Interviewer: What surface does this minibinder cover on its target, a bacterial HicB family protein?

Designer: A partly hydrophobic helix face, neighbouring strands and an acidic turn. The structures are models, so every effect on binding described here is a prediction, not a measurement.

Interviewer: The target sequence is MATPEQTQAARYRYSVRWSPADGEFVASVAQFPSLSWLDSDRFRARAGIRRLVSAVLLDLAESGEPVPRL

The binder, our first baseline, starts as QRLRLLEEIIREAARESGFRERLEERLRESPDARAEYESASAADKSKFRHAVRRKARALGIPPAEISDELMQEVAAQPQ

Folding the sequences together gives this model.
């Protein structure tokens, strides 16, 4: 069963791009512009950024801070 | 030695990303560096990880060679 944070994380807008400068894929999320996740494998980059957003949402919930709008 | 190079990359990235400064602030309340690393925010750890990978790439080192475990180990070391 997915956690509330995992469920909310799935609703944000993700993208994955190849970065020639980094020599890796860079995954990002529109609603958290300062977050990224780098990996040499496209699918691991996408999985990584989703896990990162889930963890950040948990941090925000624990501190009582609001989450970004969709 | 290769290991020493990887460790220096990690230390420099921790300084450049601000992770070292934030860790030291937490250590004023609790001197257990491993525990304080583990409790650092996900966003801070991610920024630190990105800085490590970028620095490794700039030196021609495959970023995958630097594990999350090594990053944690080196970040928790006293300076």
């Amino acid at each position: 069963m997915a956690t509330p944070e995992q469920t909310q994380a799935a609703r944000y807008r993700y993208s994955v791009r190849w970065s020639p400068a980094d020599g890796e894929f860079v995954a990002s999320v529109a609603q958290f512009p300062s977050l990224s996740w780098l990996d040499s494998d496209r699918f691991r980059a996408r999985a990584g950024i989703r896990r990162l957003v889930s963890a950040v949402l948990l941090d925000l919930a624990e501190s009582g801070e609001p989450v970004p709008r969709l | 030695q290769r290991l020493r190079l990887l460790e220096e990359i990690i230390r420099e990235a921790a300084r450049e990303s601000g992770f070292r400064e934030r860790l030291e602030e937490r250590l004023r309340e609790s001197p257990d560096a491993r525990a304080e690393y583990e409790s650092a925010s996900a966003a801070d750890k991610s920024k630190f990880r990105h800085a490590v990978r970028r620095k490794a790439r700039a030196l021609g080192i495959p970023p995958a060679e630097i594990s999350d475990e090594l990053m944690q180990e080196v970040a928790a070391q006293p300076q």

What happens on changing the binder's serine 46 to asparagine?

Designer: Predicted binding is improved, and this becomes the baseline. From helix 4, the main contact helix, both side chains hydrogen-bond to the backbone of target Ser36 and rest against target Leu52. The benefit may be indirect: binder Arg49 gains a salt bridge to target Asp39, and binder Arg57 a hydrogen bond to target Ala21's backbone.

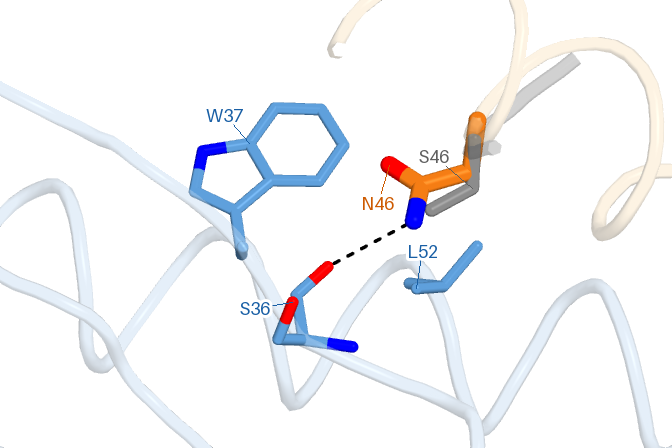
Serine 46 (gray) to asparagine (orange), with target Ser36, Trp37 and Leu52 in blue. These views use one predicted model apiece and draw its polar contacts as dashes; only those that persist from model to model count as bonds in the text.

Interviewer: And alanine 42 to tryptophan?

Designer: It scores far below the baseline. Alanine, on helix 4, fits against target Ala55 and Val56, with a backbone hydrogen bond to target Asp59. Tryptophan also reaches target Leu52, but binder Asn46 loses that contact, Arg49 its salt bridge, and Pro63 its packing against target Glu24. The bulky ring probably displaces the binder.

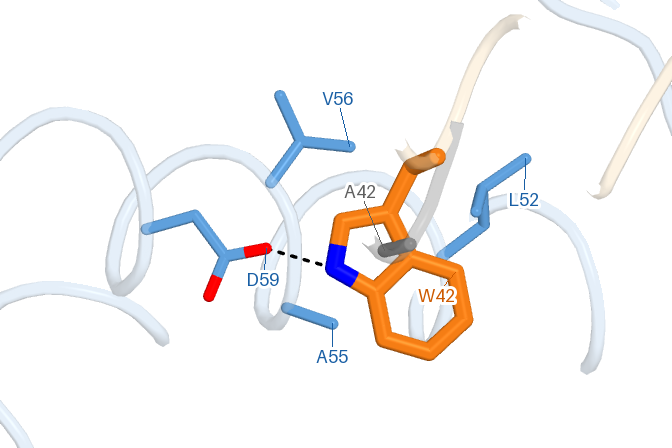
Alanine 42 to tryptophan, beside target Leu52, Ala55, Val56 and Asp59.

Interviewer: Alanine 42 to phenylalanine, with arginine 54 to glutamate?

Designer: Predicted binding is greatly reduced, and no reliable pose emerges. The ring may crowd the target helix, while glutamate, also on helix 4, replaces target Asp22's salt-bridge partner with a like charge. Either could be responsible.

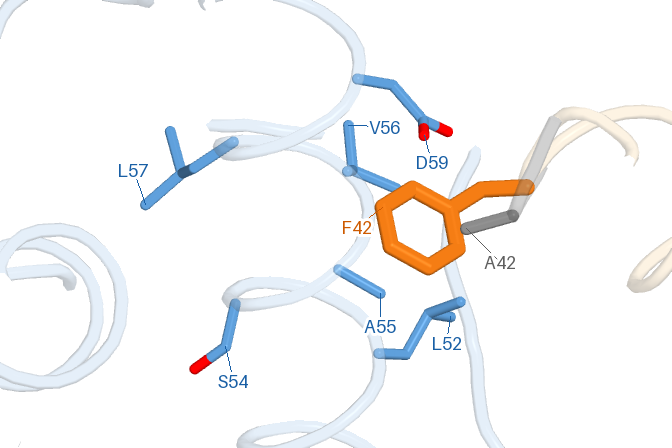
Alanine 42 to phenylalanine, overlaid on the earlier pose near target Ala55, Val56 and Asp59.

Interviewer: Alanine 42 to tyrosine, with arginine 54 to lysine?

Designer: A far poorer predicted binder, with uncertain placement. Lysine preserves the positive charge, so suspicion falls on another large ring at 42, though neither swap is isolated.

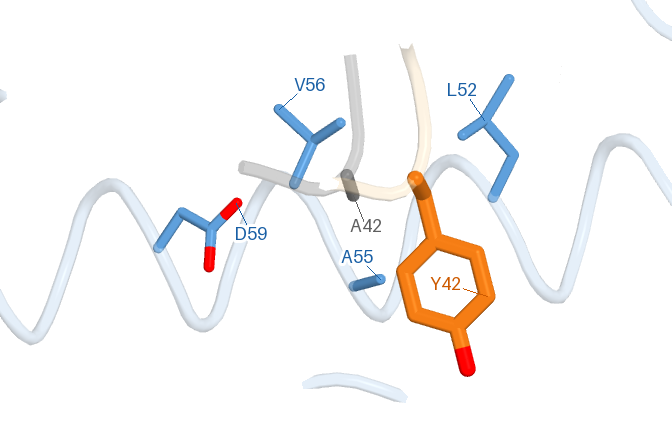
Alanine 42 to tyrosine, beside target Leu52, Ala55, Val56 and Asp59.

Interviewer: What about arginine 22 to alanine and aspartate 68 to glutamate?

Designer: This design scores below the baseline. Binder position 22, on helix 2, has no lasting target contact either way, and 68, on helix 5, loses only a graze of target Trp37. Binder Arg57 loses contacts with target Ala21 and Asp22, but the link to these swaps is unclear.

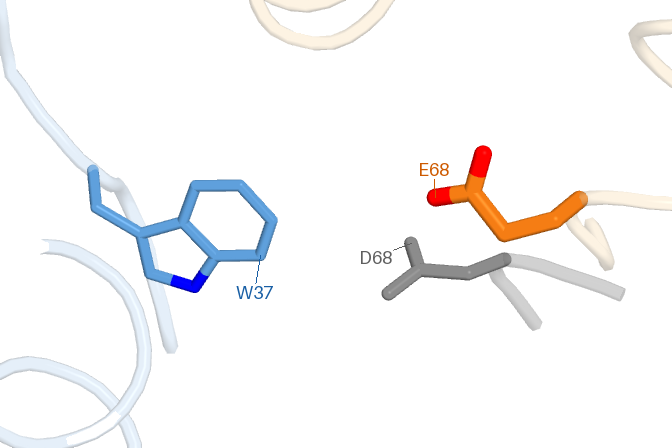
Aspartate 68 to glutamate, with target Trp37.

Interviewer: Arginine 49 to lysine, with arginine 53 to histidine?

Designer: Predicted binding falls sharply, leaving no dependable pose. On helix 4, Arg49 engages target Trp37, Asp39 and the Leu38 backbone, while Arg53 pairs with target Glu24. Lysine's smaller head group and the short, mostly neutral histidine probably cannot sustain that network.

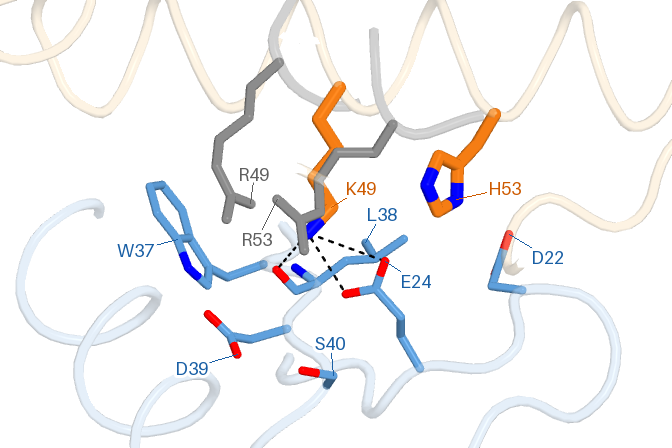
Arginine 49 to lysine and arginine 53 to histidine, near target Glu24, Trp37, Leu38 and Asp39.

Interviewer: Arginine 53 to alanine, with arginine 54 to lysine?

Designer: It scores far lower and cannot be placed reliably. Alanine cannot form the salt bridge to target Glu24, a likely cause, although lysine may also suit target Asp22 less well.

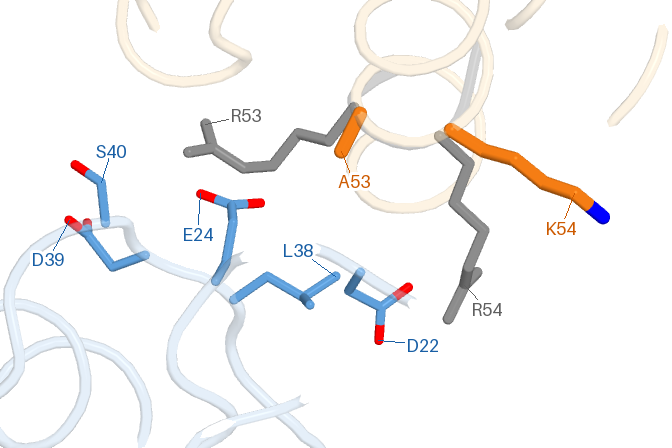
Arginine 53 to alanine and arginine 54 to lysine, overlaid on the earlier pose near target Asp22 and Glu24.

Interviewer: Aspartate 68 to arginine?

Designer: Predicted binding is essentially unchanged, so the baseline stays. Arginine finds no steady partner. Binder His50 gains contacts with target Trp37 and Leu38, while binder Pro63 leaves target Glu24.

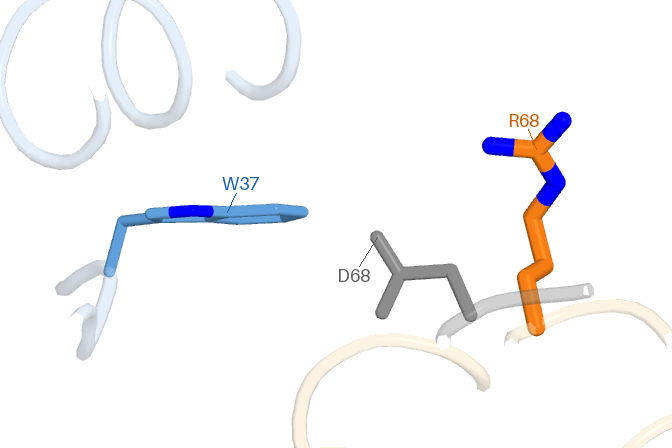
Aspartate 68 to arginine, with target Trp37.

Interviewer: How about alanine 43 to arginine and arginine 57 to tyrosine?

Designer: That is a better predicted binder, and both helix 4 swaps join the baseline. Arg43 lies against target Leu35 and Val56, which alanine only grazes. Tyr57 gives up hydrogen bonds to the target backbone but covers the turn at Ala21, Asp22 and Gly23. Binder Arg53 also meets target Leu38. Broader packing may explain the gain, but neither swap can take sole credit.

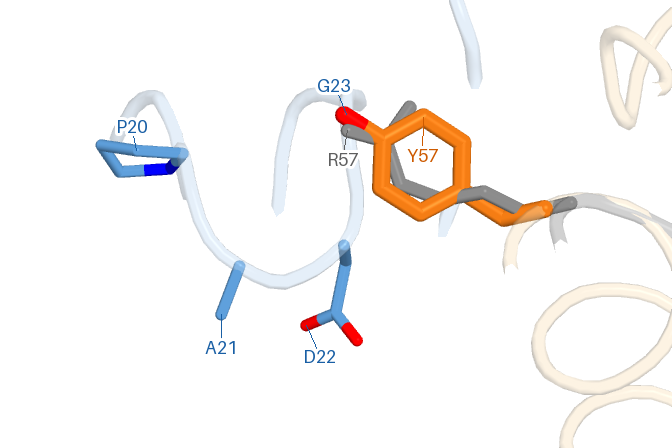
Arginine 57 to tyrosine, beside target Pro20, Ala21, Asp22 and Gly23.

Interviewer: Arginine 43 to leucine, with tyrosine 57 to lysine?

Designer: It scores about level, and neither is kept. Leucine retains only target Val56. Lysine bonds to target Ala21's backbone and forms a salt bridge with target Asp22, which binder Arg54 relinquishes. Packing against target Leu38 is also lost, so gains and losses may cancel.

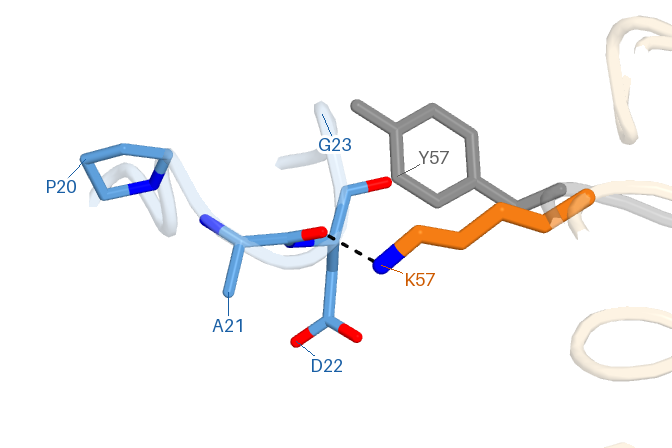
Tyrosine 57 to lysine, beside target Pro20, Ala21, Asp22 and Gly23.

Interviewer: Proline 63 to glutamine?

Designer: Predicted binding is greatly reduced. Either residue touches target Glu24 from a binder loop, though binder Arg53 loses target Leu38 and binder Tyr57 loses target Ala21. Those shifts hardly explain so large a drop; proline's rigid ring may hold the loop in shape.

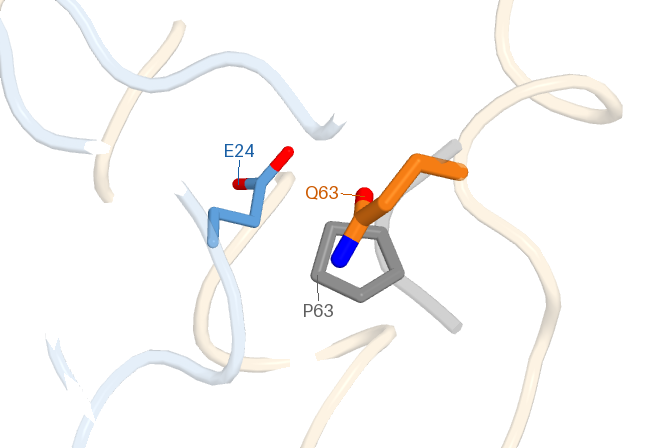
Proline 63 to glutamine, beside target Glu24.

Interviewer: Serine 41 to arginine, with proline 63 to lysine?

Designer: This scores far below the baseline, without a trustworthy pose. Binder Ser41, in a loop, only brushes target Asp59. Given the glutamine result, losing proline is the likelier cause.

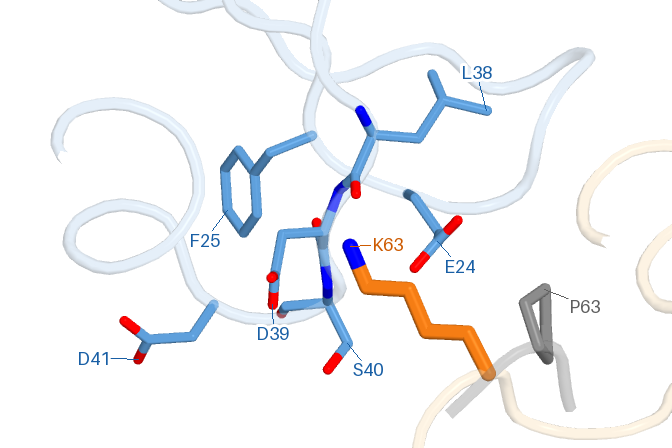
Proline 63 to lysine, overlaid on the earlier pose near target Glu24, Leu38 and Asp39.

Interviewer: Histidine 50 to isoleucine, with aspartate 68 to proline?

Designer: Predicted binding improves, and both swaps enter the baseline. The contacts do not explain why. His50, on helix 4, hydrogen-bonds to target Ser36 and leans on target Leu38, whereas isoleucine merely skims both, and Pro68 makes no steady contact. An effect on the binder's own fold is possible.

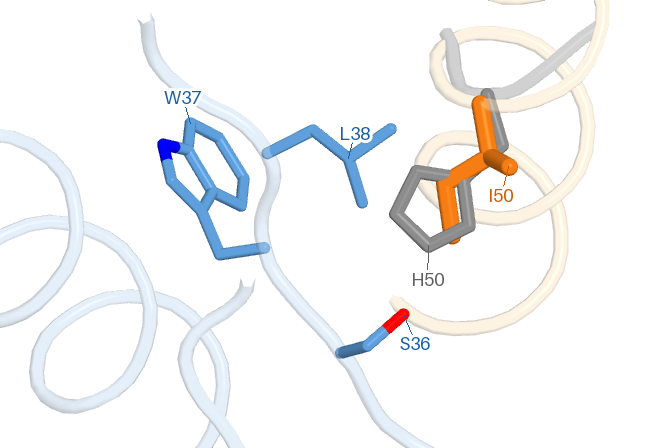
Histidine 50 to isoleucine, beside target Ser36, Trp37 and Leu38.

Interviewer: Arginine 49 to isoleucine, with isoleucine 50 to phenylalanine?

Designer: A much poorer predicted binder, with no settled pose. Isoleucine lacks arginine's reach toward target Trp37 and cannot donate a side-chain hydrogen bond to target Leu38. Phenylalanine may add crowding.

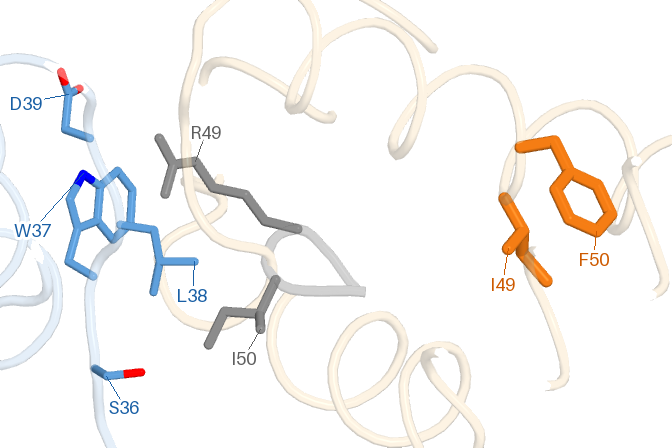
Arginine 49 to isoleucine and isoleucine 50 to phenylalanine, overlaid on the earlier pose near target Trp37 and Leu38.

Interviewer: Arginine 53 to isoleucine?

Designer: It scores far below the baseline, and its placement is unreliable. This swap stands alone, giving the clearest sign that Arg53 matters, probably through its salt bridge to target Glu24.

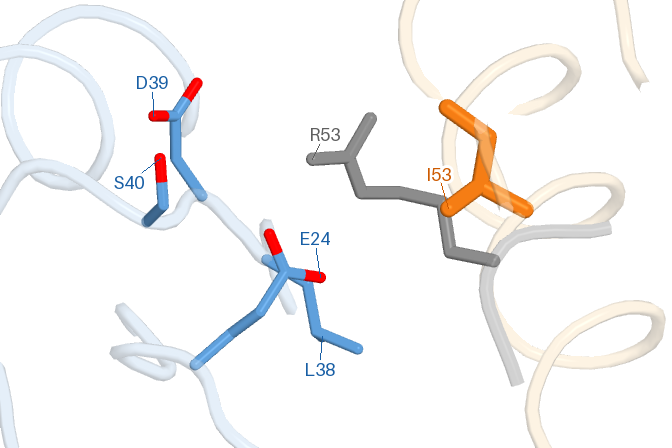
Arginine 53 to isoleucine, overlaid on the earlier pose near target Glu24 and Leu38.

Interviewer: Arginine 43 to leucine, with arginine 53 to asparagine?

Designer: Predicted binding drops steeply, with no convincing pose. Leucine cannot keep the hydrogen bond Arg43 now makes to target Ser34, but it is tolerated in an earlier pair. That points to asparagine, short and uncharged opposite target Glu24.

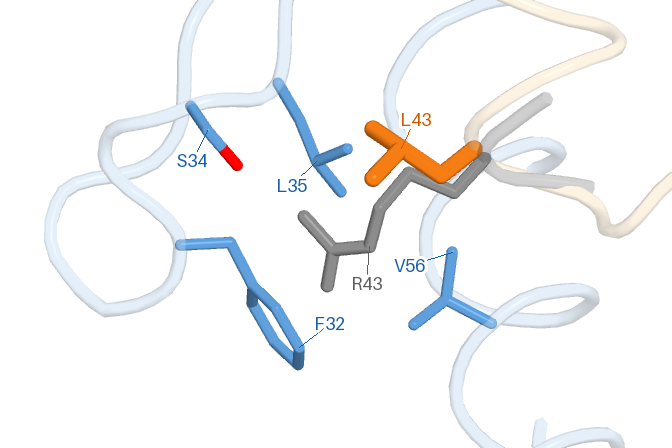
Arginine 43 to leucine, near target Phe32, Ser34, Leu35 and Val56.

Interviewer: Arginine 43 to histidine?

Designer: Predicted binding is about the same, and arginine stays. Histidine trades the bond to target Ser34 for glancing contacts, suggesting that bond contributes little.

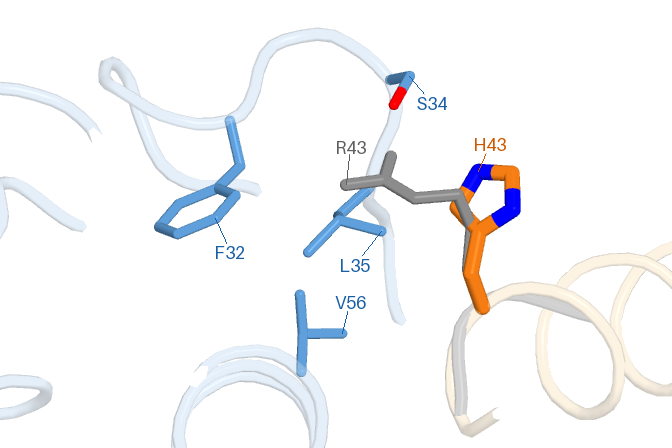
Arginine 43 to histidine, near target Phe32, Ser34, Leu35 and Val56.

Interviewer: Asparagine 46 to isoleucine, with proline 63 to arginine?

Designer: The design scores far lower and has no reliable pose. Isoleucine cannot make asparagine's hydrogen bond to target Ser36, but replacing proline could be enough by itself.

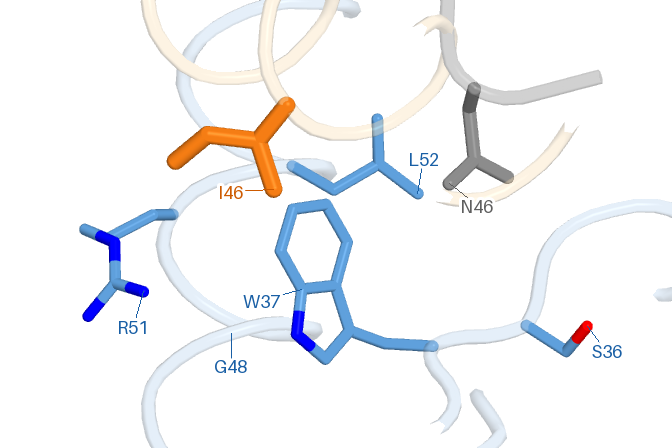
Asparagine 46 to isoleucine, overlaid on the earlier pose near target Ser36, Trp37 and Leu52.

Interviewer: Arginine 54 to glutamate, with tyrosine 57 to lysine?

Designer: It is a far poorer predicted binder, of uncertain placement. An earlier design holds level with Lys57 and without Arg54's salt bridge, so repulsion between the new glutamate and target Asp22 seems a likelier cause than lost contacts alone.

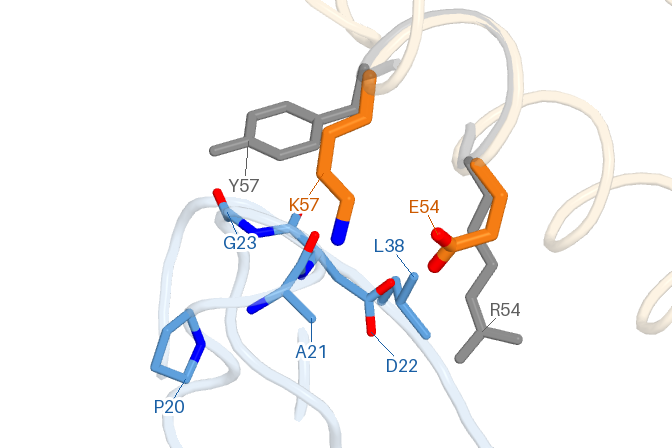
Arginine 54 to glutamate and tyrosine 57 to lysine, overlaid on the earlier pose near target Ala21, Asp22 and Gly23.

Interviewer: Which design comes out best overall?

Designer: The one carrying Arg43, Asn46, Ile50, Tyr57 and Pro68. It scores far above the start, with a confidently predicted interface. Its sequence is QRLRLLEEIIREAARESGFRERLEERLRESPDARAEYESASARDKNKFRIAVRRKAYALGIPPAEISPELMQEVAAQPQ

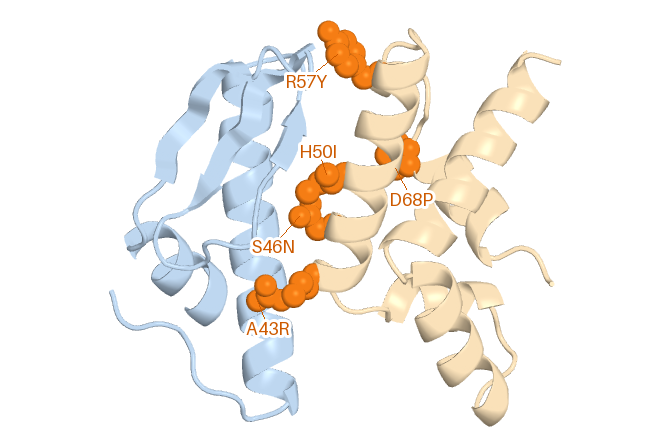
The final complex, with the target pale blue, the binder pale orange and side chains that differ from the start as orange spheres.

Interviewer: So what does this target want from a binder?

Designer: The predictions favor a helix with a small alanine at 42 against target Ala55 and Val56, asparagine at 46 bonding to target Ser36's backbone, and arginine at 49 reaching target Trp37 and Leu38. They favor arginines at 53 and 54 opposite target Glu24 and Asp22, with firmer evidence for 53, and proline in the loop at 63.

Tyrosine at 57 suits the target's turn, although lysine is tolerated in one pairing. Positions 43 and 68 are more permissive, and binder Ile50 and Pro68 are supported only together. The predictions argue against large rings at 42, uncharged residues at 53, an acid at 54 and replacing Pro63.